# Designing an antibody Fv against a bacterial copper chaperone

The target is a bacterial copper chaperone: MTITLTVNGMNCGHCTQTITKAIMAIDAKATVETDIPSKTVKVSTEVDREKISAAVVDAGYDVLSIV

The starting Fv, numbered sequentially along each chain, is: VH: QVQLVQSGAEVKKPGASVKVSCKGSGYDFADFDMHWVRQAPGQRLEWIGEIIPASGETKYNQKFKGRVTLTVDISASTAYMELSSLRSEDTAVYYCARSRPPGAPSTGFRIWGQGTLVTVSS VL: DVVMTQSPLSLPVTPGEPASISCRSSQSLLDSDGYSYLNWYLQKPGQSPQLLIYGASFRYSGVPDRFSGSGSGTDFTLKISRVEAEDVGVYYCMQTLEDPPTFGQGTKVEIK

All structures here, and all gains, losses and neutral effects, are computed rather than measured.

## The surface around target Val57 and Asp58

The first design changes light-chain Tyr54 to Val. This framework tyrosine lies against target Val57, Asp62 and Val63 and hydrogen-bonds to the Val63 backbone. The design ranks far lower than the starting Fv, which remains the current lead. No reliable bound arrangement emerges, probably because valine can neither span these residues nor supply the hydrogen bond.

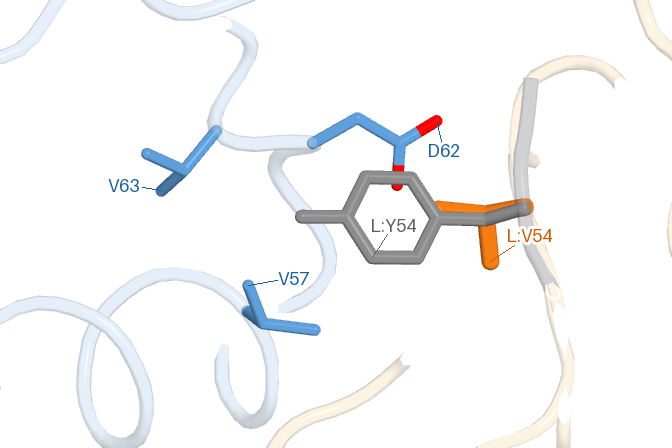
Light-chain Tyr54 to Val, overlaid on the earlier pose, with the old side chain gray, the new one orange and target Val57, Asp62 and Val63 blue. In every panel, a dashed line is a polar contact in that particular model; only those that persist from model to model count as bonds in the text.

The next design combines heavy-chain Gly108 to Met, in CDR-H3, with light-chain Asp33 to Glu, in CDR-L1. The glycine has no consistent target contact, while the aspartate forms a salt bridge with target Lys39. The pair is computed to be favorable, and this design becomes the current lead.

Met108 rests against target Val57, Glu33 has no regular partner, and the Fv shifts. Heavy-chain Arg100 gains a hydrogen bond to the target Val57 backbone and a salt bridge with target Asp62. Heavy-chain Pro101 replaces heavy-chain Phe32 against target Ala59, and heavy-chain Asp28 and Asp31 lose their salt bridges with target Lys21. Covering the nonpolar valine with methionine may explain the gain, but neither substitution is tested alone.

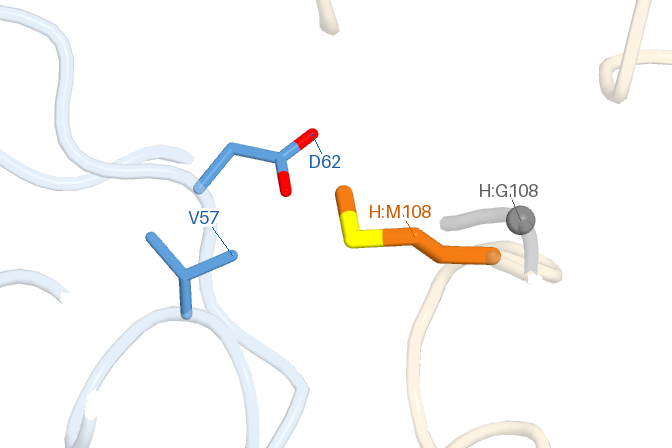
Heavy-chain Gly108 to Met beside target Val57 and Asp62, with the old binder overlaid on the new pose.

Heavy-chain Arg110 to Glu alters a CDR-H3 residue that forms a salt bridge with target Asp58. The substitution is predicted to be highly damaging and is dropped. The Fv has no well-defined placement, plausibly because two negative charges now face each other.

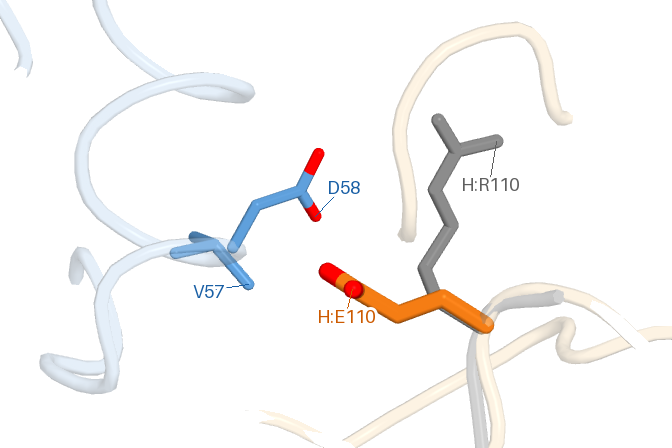
Heavy-chain Arg110 to Glu, overlaid on the earlier pose near target Val57 and Asp58.

## The tyrosines of CDR-L1 and CDR-L2

Light-chain Tyr37 to Phe removes the hydroxyl from a CDR-L1 residue that only grazes target Asn8. The modelled interface deteriorates, so tyrosine stays. Phenylalanine makes no lasting contact, suggesting that the hydroxyl gives a useful polar link to the asparagine.

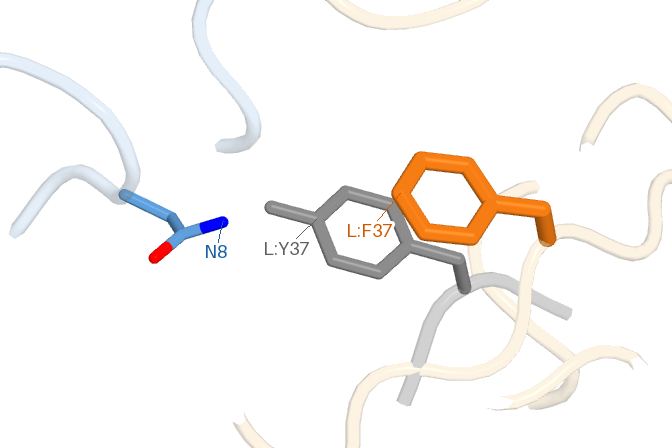
Light-chain Tyr37 to Phe near target Asn8.

Light-chain Tyr60 to Ala truncates a CDR-L2 side chain that leans on target Val57 and hydrogen-bonds to target Asp58. This ranks far below the current lead, and no dependable complex is predicted. Losing both the ring's packing and the hydroxyl's bond is the likely cause.

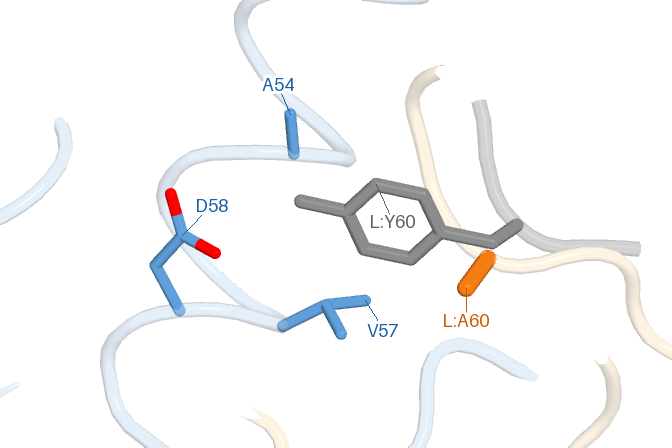
Light-chain Tyr60 to Ala near target Ala54, Val57 and Asp58.

Another design pairs heavy-chain Arg110 to Lys with light-chain Tyr35 to Asn. The arginine bridges to target Asp58, while the CDR-L1 tyrosine covers target Asn8, Asp62 and Leu64 and hydrogen-bonds to Asp62. Together they are computed to be strongly unfavorable, and neither is kept. The binding position becomes uncertain. Lysine preserves the charge with less reach and asparagine removes a ring, but this design cannot separate their effects.

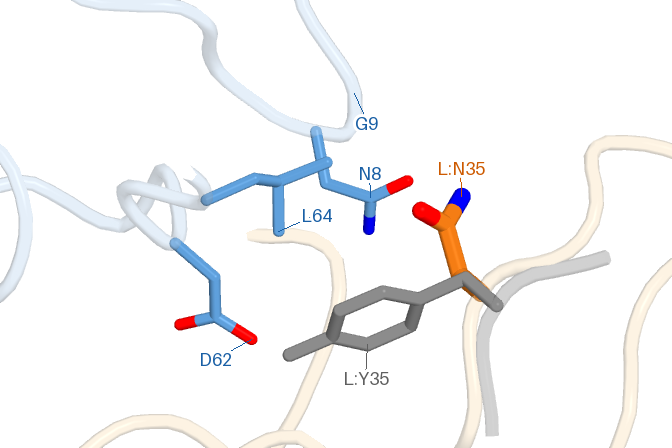
Light-chain Tyr35 to Asn from the paired design, overlaid on the earlier pose near target Asn8, Gly9, Asp62 and Leu64.

## CDR-H3 and CDR-L1 around target Gly60 to Asp62

Heavy-chain Pro105 to Thr replaces a CDR-H3 proline that sits against target Tyr61. The design ranks lower than the current lead. Threonine hydrogen-bonds to the target Gly60 backbone through both its backbone and its side chain, and heavy-chain Arg100 gains contact with target Asp58. These additions apparently fail to repay the loss of proline, which may help hold the loop's shape.

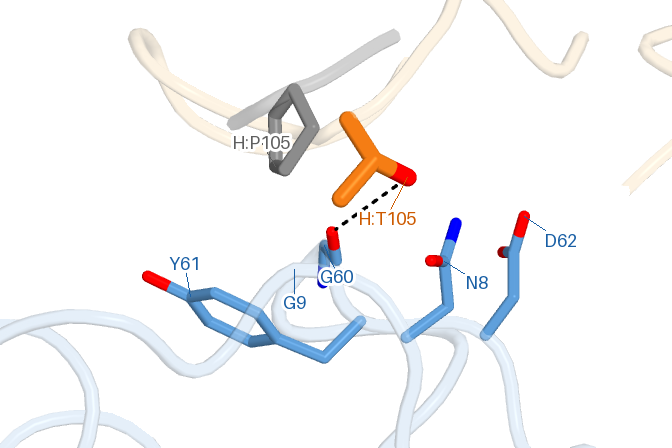
Heavy-chain Pro105 to Thr near target Gly60, Tyr61 and Asp62.

Light-chain Tyr35 to Asn now appears alone, removing the ring over target Asn8, Asp62 and Leu64 and its bond to Asp62. It is predicted to weaken binding greatly and is discarded. Again the Fv finds no clear position. This substitution is thus enough for a large loss, probably through lost packing, while the effect of lysine at heavy-chain 110 remains unknown.

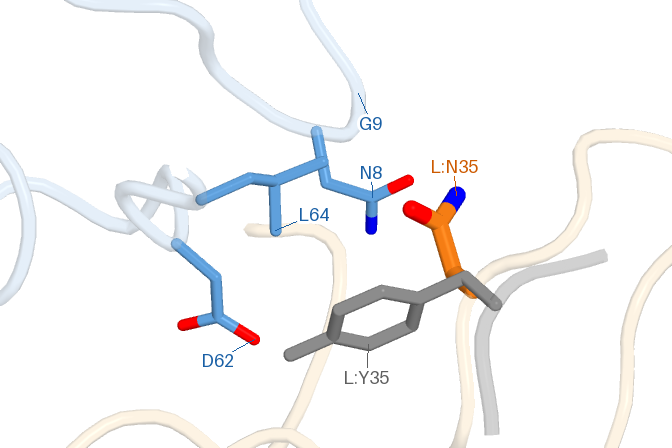
Light-chain Tyr35 to Asn alone, overlaid on the earlier pose near target Asn8, Gly9, Asp62 and Leu64.

Heavy-chain Thr107 to Gly removes a CDR-H3 side chain with no persistent target contact in the current lead. The modelled interface improves, and the substitution is carried forward.

Glycine only brushes target Gly60, but the Fv shifts. Heavy-chain Asp31 regains its salt bridge with target Lys21, and heavy-chain Phe32 settles against target Thr18 and Ala59. Heavy-chain Pro101 leaves that alanine, while heavy-chain Arg100 and light-chain Ser61 lose hydrogen bonds to the backbones of target Val57 and Glu50, respectively. The benefit seems indirect: a smaller, more flexible residue may let neighboring loops seat better.

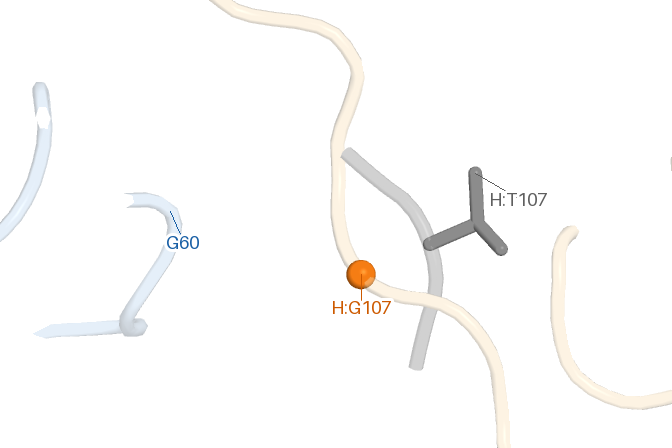
Heavy-chain Thr107 to Gly beside target Gly60, with the old binder overlaid on the new pose.

## The target strand from Asp62 to Leu64 and nearby loops

Light-chain Tyr54 to His changes the ring that contacts target Val57, Asp62 and Val63 and bonds to the Val63 backbone. The result ranks far below the current lead, with no trustworthy bound structure. Since histidine and valine both fall short, this site probably needs tyrosine's length, its hydroxyl or both.

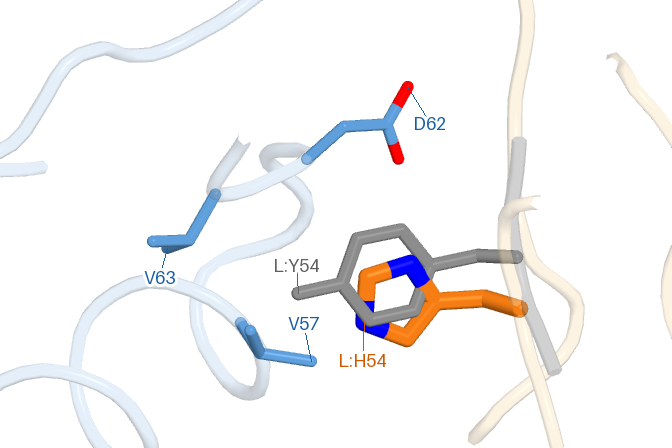
Light-chain Tyr54 to His near target Val57, Asp62 and Val63.

Light-chain Tyr35 to His and light-chain Tyr60 to His come together. Tyr35 covers target Asn8, Asp62 and Leu64 and bonds to Asp62; Tyr60 touches target Val57 and bonds to Asp58. The modelled interface deteriorates sharply, and both tyrosines stay.

His35 keeps the Asn8 and Asp62 contacts, including the hydrogen bond, but loses Leu64. His60 hardly reaches Val57 and loses Asp58. Heavy-chain Arg100 also loses a hydrogen bond to the target Gly60 backbone. The smaller, more polar rings may cover the nonpolar residues poorly, though each one's share is unresolved.

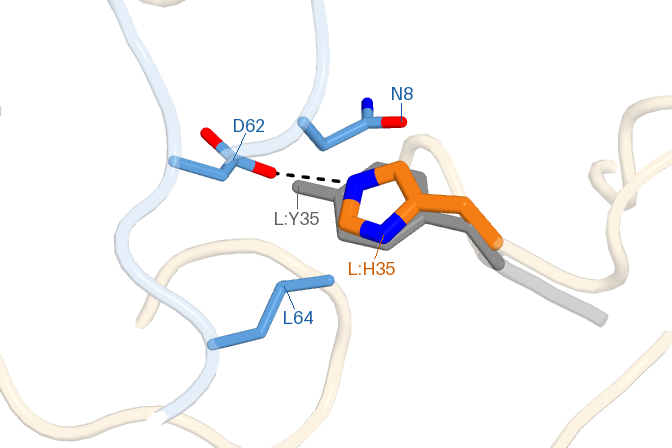
Light-chain Tyr35 to His near target Asn8, Asp62 and Leu64.

Light-chain Tyr35 to Phe retains the ring over target Asn8, Asp62 and Leu64 but removes the hydroxyl bonded to Asp62. This is predicted to be advantageous and joins the current lead. Phenylalanine keeps the packing, and heavy-chain Met108 gains contact with target Gly60. The ring therefore seems to be what matters. The hydrogen bond may not have repaid the cost of stripping water from the hydroxyl.

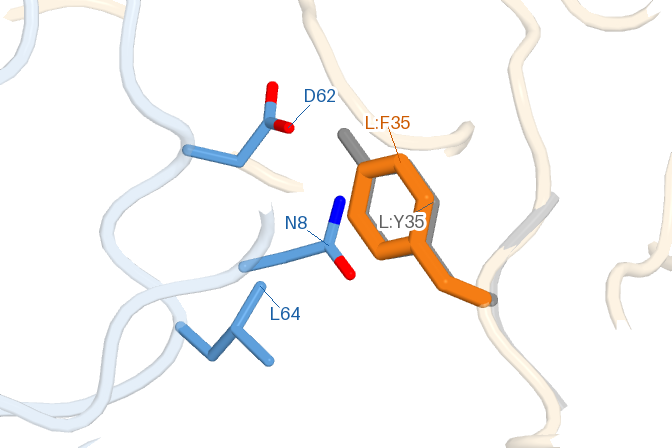
Light-chain Tyr35 to Phe near target Asn8, Asp62 and Leu64.

Heavy-chain Pro105 to Thr returns on this lead, where the proline has no stable target contact. It is computed to be strongly unfavorable and is not kept. No convincing complex forms in the prediction. Direct contacts do not explain the loss, which would fit a role for proline in shaping CDR-H3.

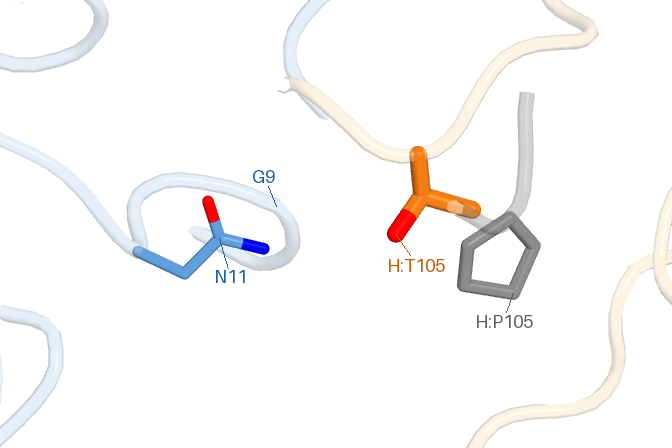
Heavy-chain Pro105 to Thr, overlaid on the earlier pose near target Gly9 and Asn11.

The following design joins heavy-chain Pro105 to Thr with light-chain Phe58 to Tyr. The proline has no regular partner, and the CDR-L2 phenylalanine lies on target Leu64. The pair ranks lower than the current lead and is dropped. Thr105 makes no consistent contact, while Tyr58 keeps Leu64. The loss is smaller than with threonine alone, so tyrosine may partly compensate, but the contacts do not show how.

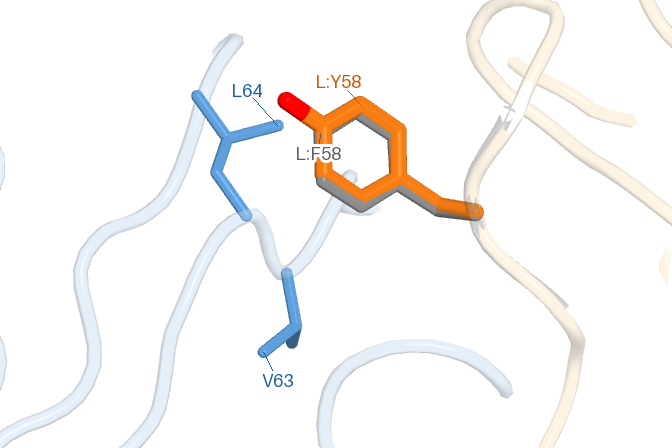
Light-chain Phe58 to Tyr near target Val63 and Leu64.

## CDR-H1 and the target helices

Heavy-chain Phe32 to Val shrinks a CDR-H1 residue resting against target Thr18 and Ala59. The substitution is predicted to be severely damaging, so phenylalanine stays. The Fv cannot be placed reliably, likely because valine is too short to reach both helical residues.

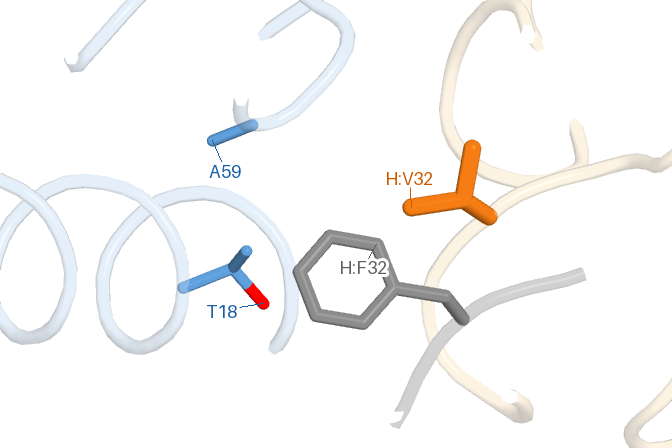
Heavy-chain Phe32 to Val near target Thr18 and Ala59.

Heavy-chain Phe32 to Tyr adds a hydroxyl to the same ring against target Thr18 and Ala59. It is predicted to be tolerated, ranking about level with the current lead, which is retained. Tyrosine preserves both contacts, suggesting that the ring does the work.

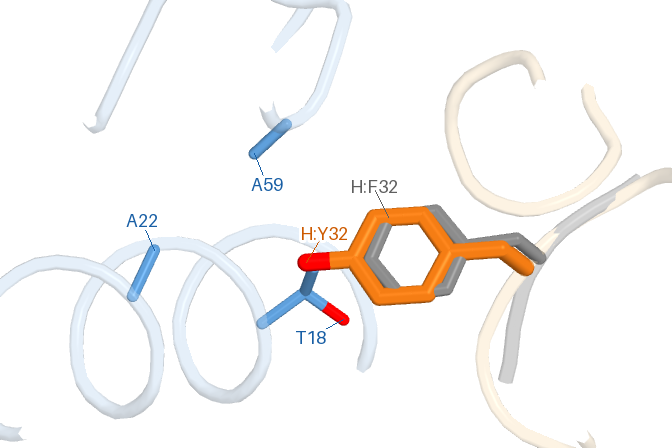
Heavy-chain Phe32 to Tyr near target Thr18, Ala22 and Ala59.

## The whole interface

The best design ranks far higher than the starting Fv, and its interface is predicted with confidence. It carries heavy-chain Thr107 to Gly and Gly108 to Met, plus light-chain Asp33 to Glu and Tyr35 to Phe.

Its sequence is: VH: QVQLVQSGAEVKKPGASVKVSCKGSGYDFADFDMHWVRQAPGQRLEWIGEIIPASGETKYNQKFKGRVTLTVDISASTAYMELSSLRSEDTAVYYCARSRPPGAPSGMFRIWGQGTLVTVSS VL: DVVMTQSPLSLPVTPGEPASISCRSSQSLLDSEGFSYLNWYLQKPGQSPQLLIYGASFRYSGVPDRFSGSGSGTDFTLKISRVEAEDVGVYYCMQTLEDPPTFGQGTKVEIK

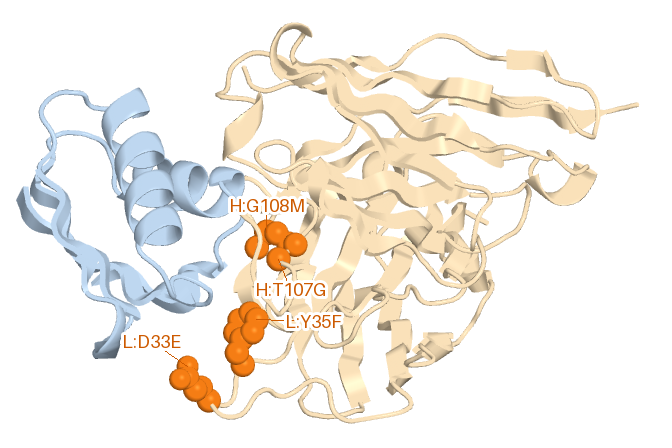
The final complex, with the target pale blue, the binder pale orange and the side chains that differ from the start as orange spheres.

The predictions favor large light-chain aromatics over target Val57 and the strand from Asp62 to Leu64: phenylalanine at 35 and tyrosine at 54 and 60, with Phe58 alongside. Hydroxyls need judging site by site, since light-chain 37 prefers tyrosine, which bonds to target Asn8. Heavy-chain 32 accepts either phenylalanine or tyrosine against the helices.

In heavy-chain CDR-H3, the favored combination is Pro105, Gly107, a nonpolar Met108 over target Val57, and Arg110 facing target Asp58. Further modelled salt bridges join heavy-chain Arg100 to target Asp62, heavy-chain Asp31 to target Lys21 and, in the final complex, light-chain Glu33 to target Lys39, though their separate worth is untested.

The predictions argue against shrinking the contacting aromatics, placing a negative charge opposite target Asp58, or trading heavy-chain Pro105 for threonine, even when that adds hydrogen bonds.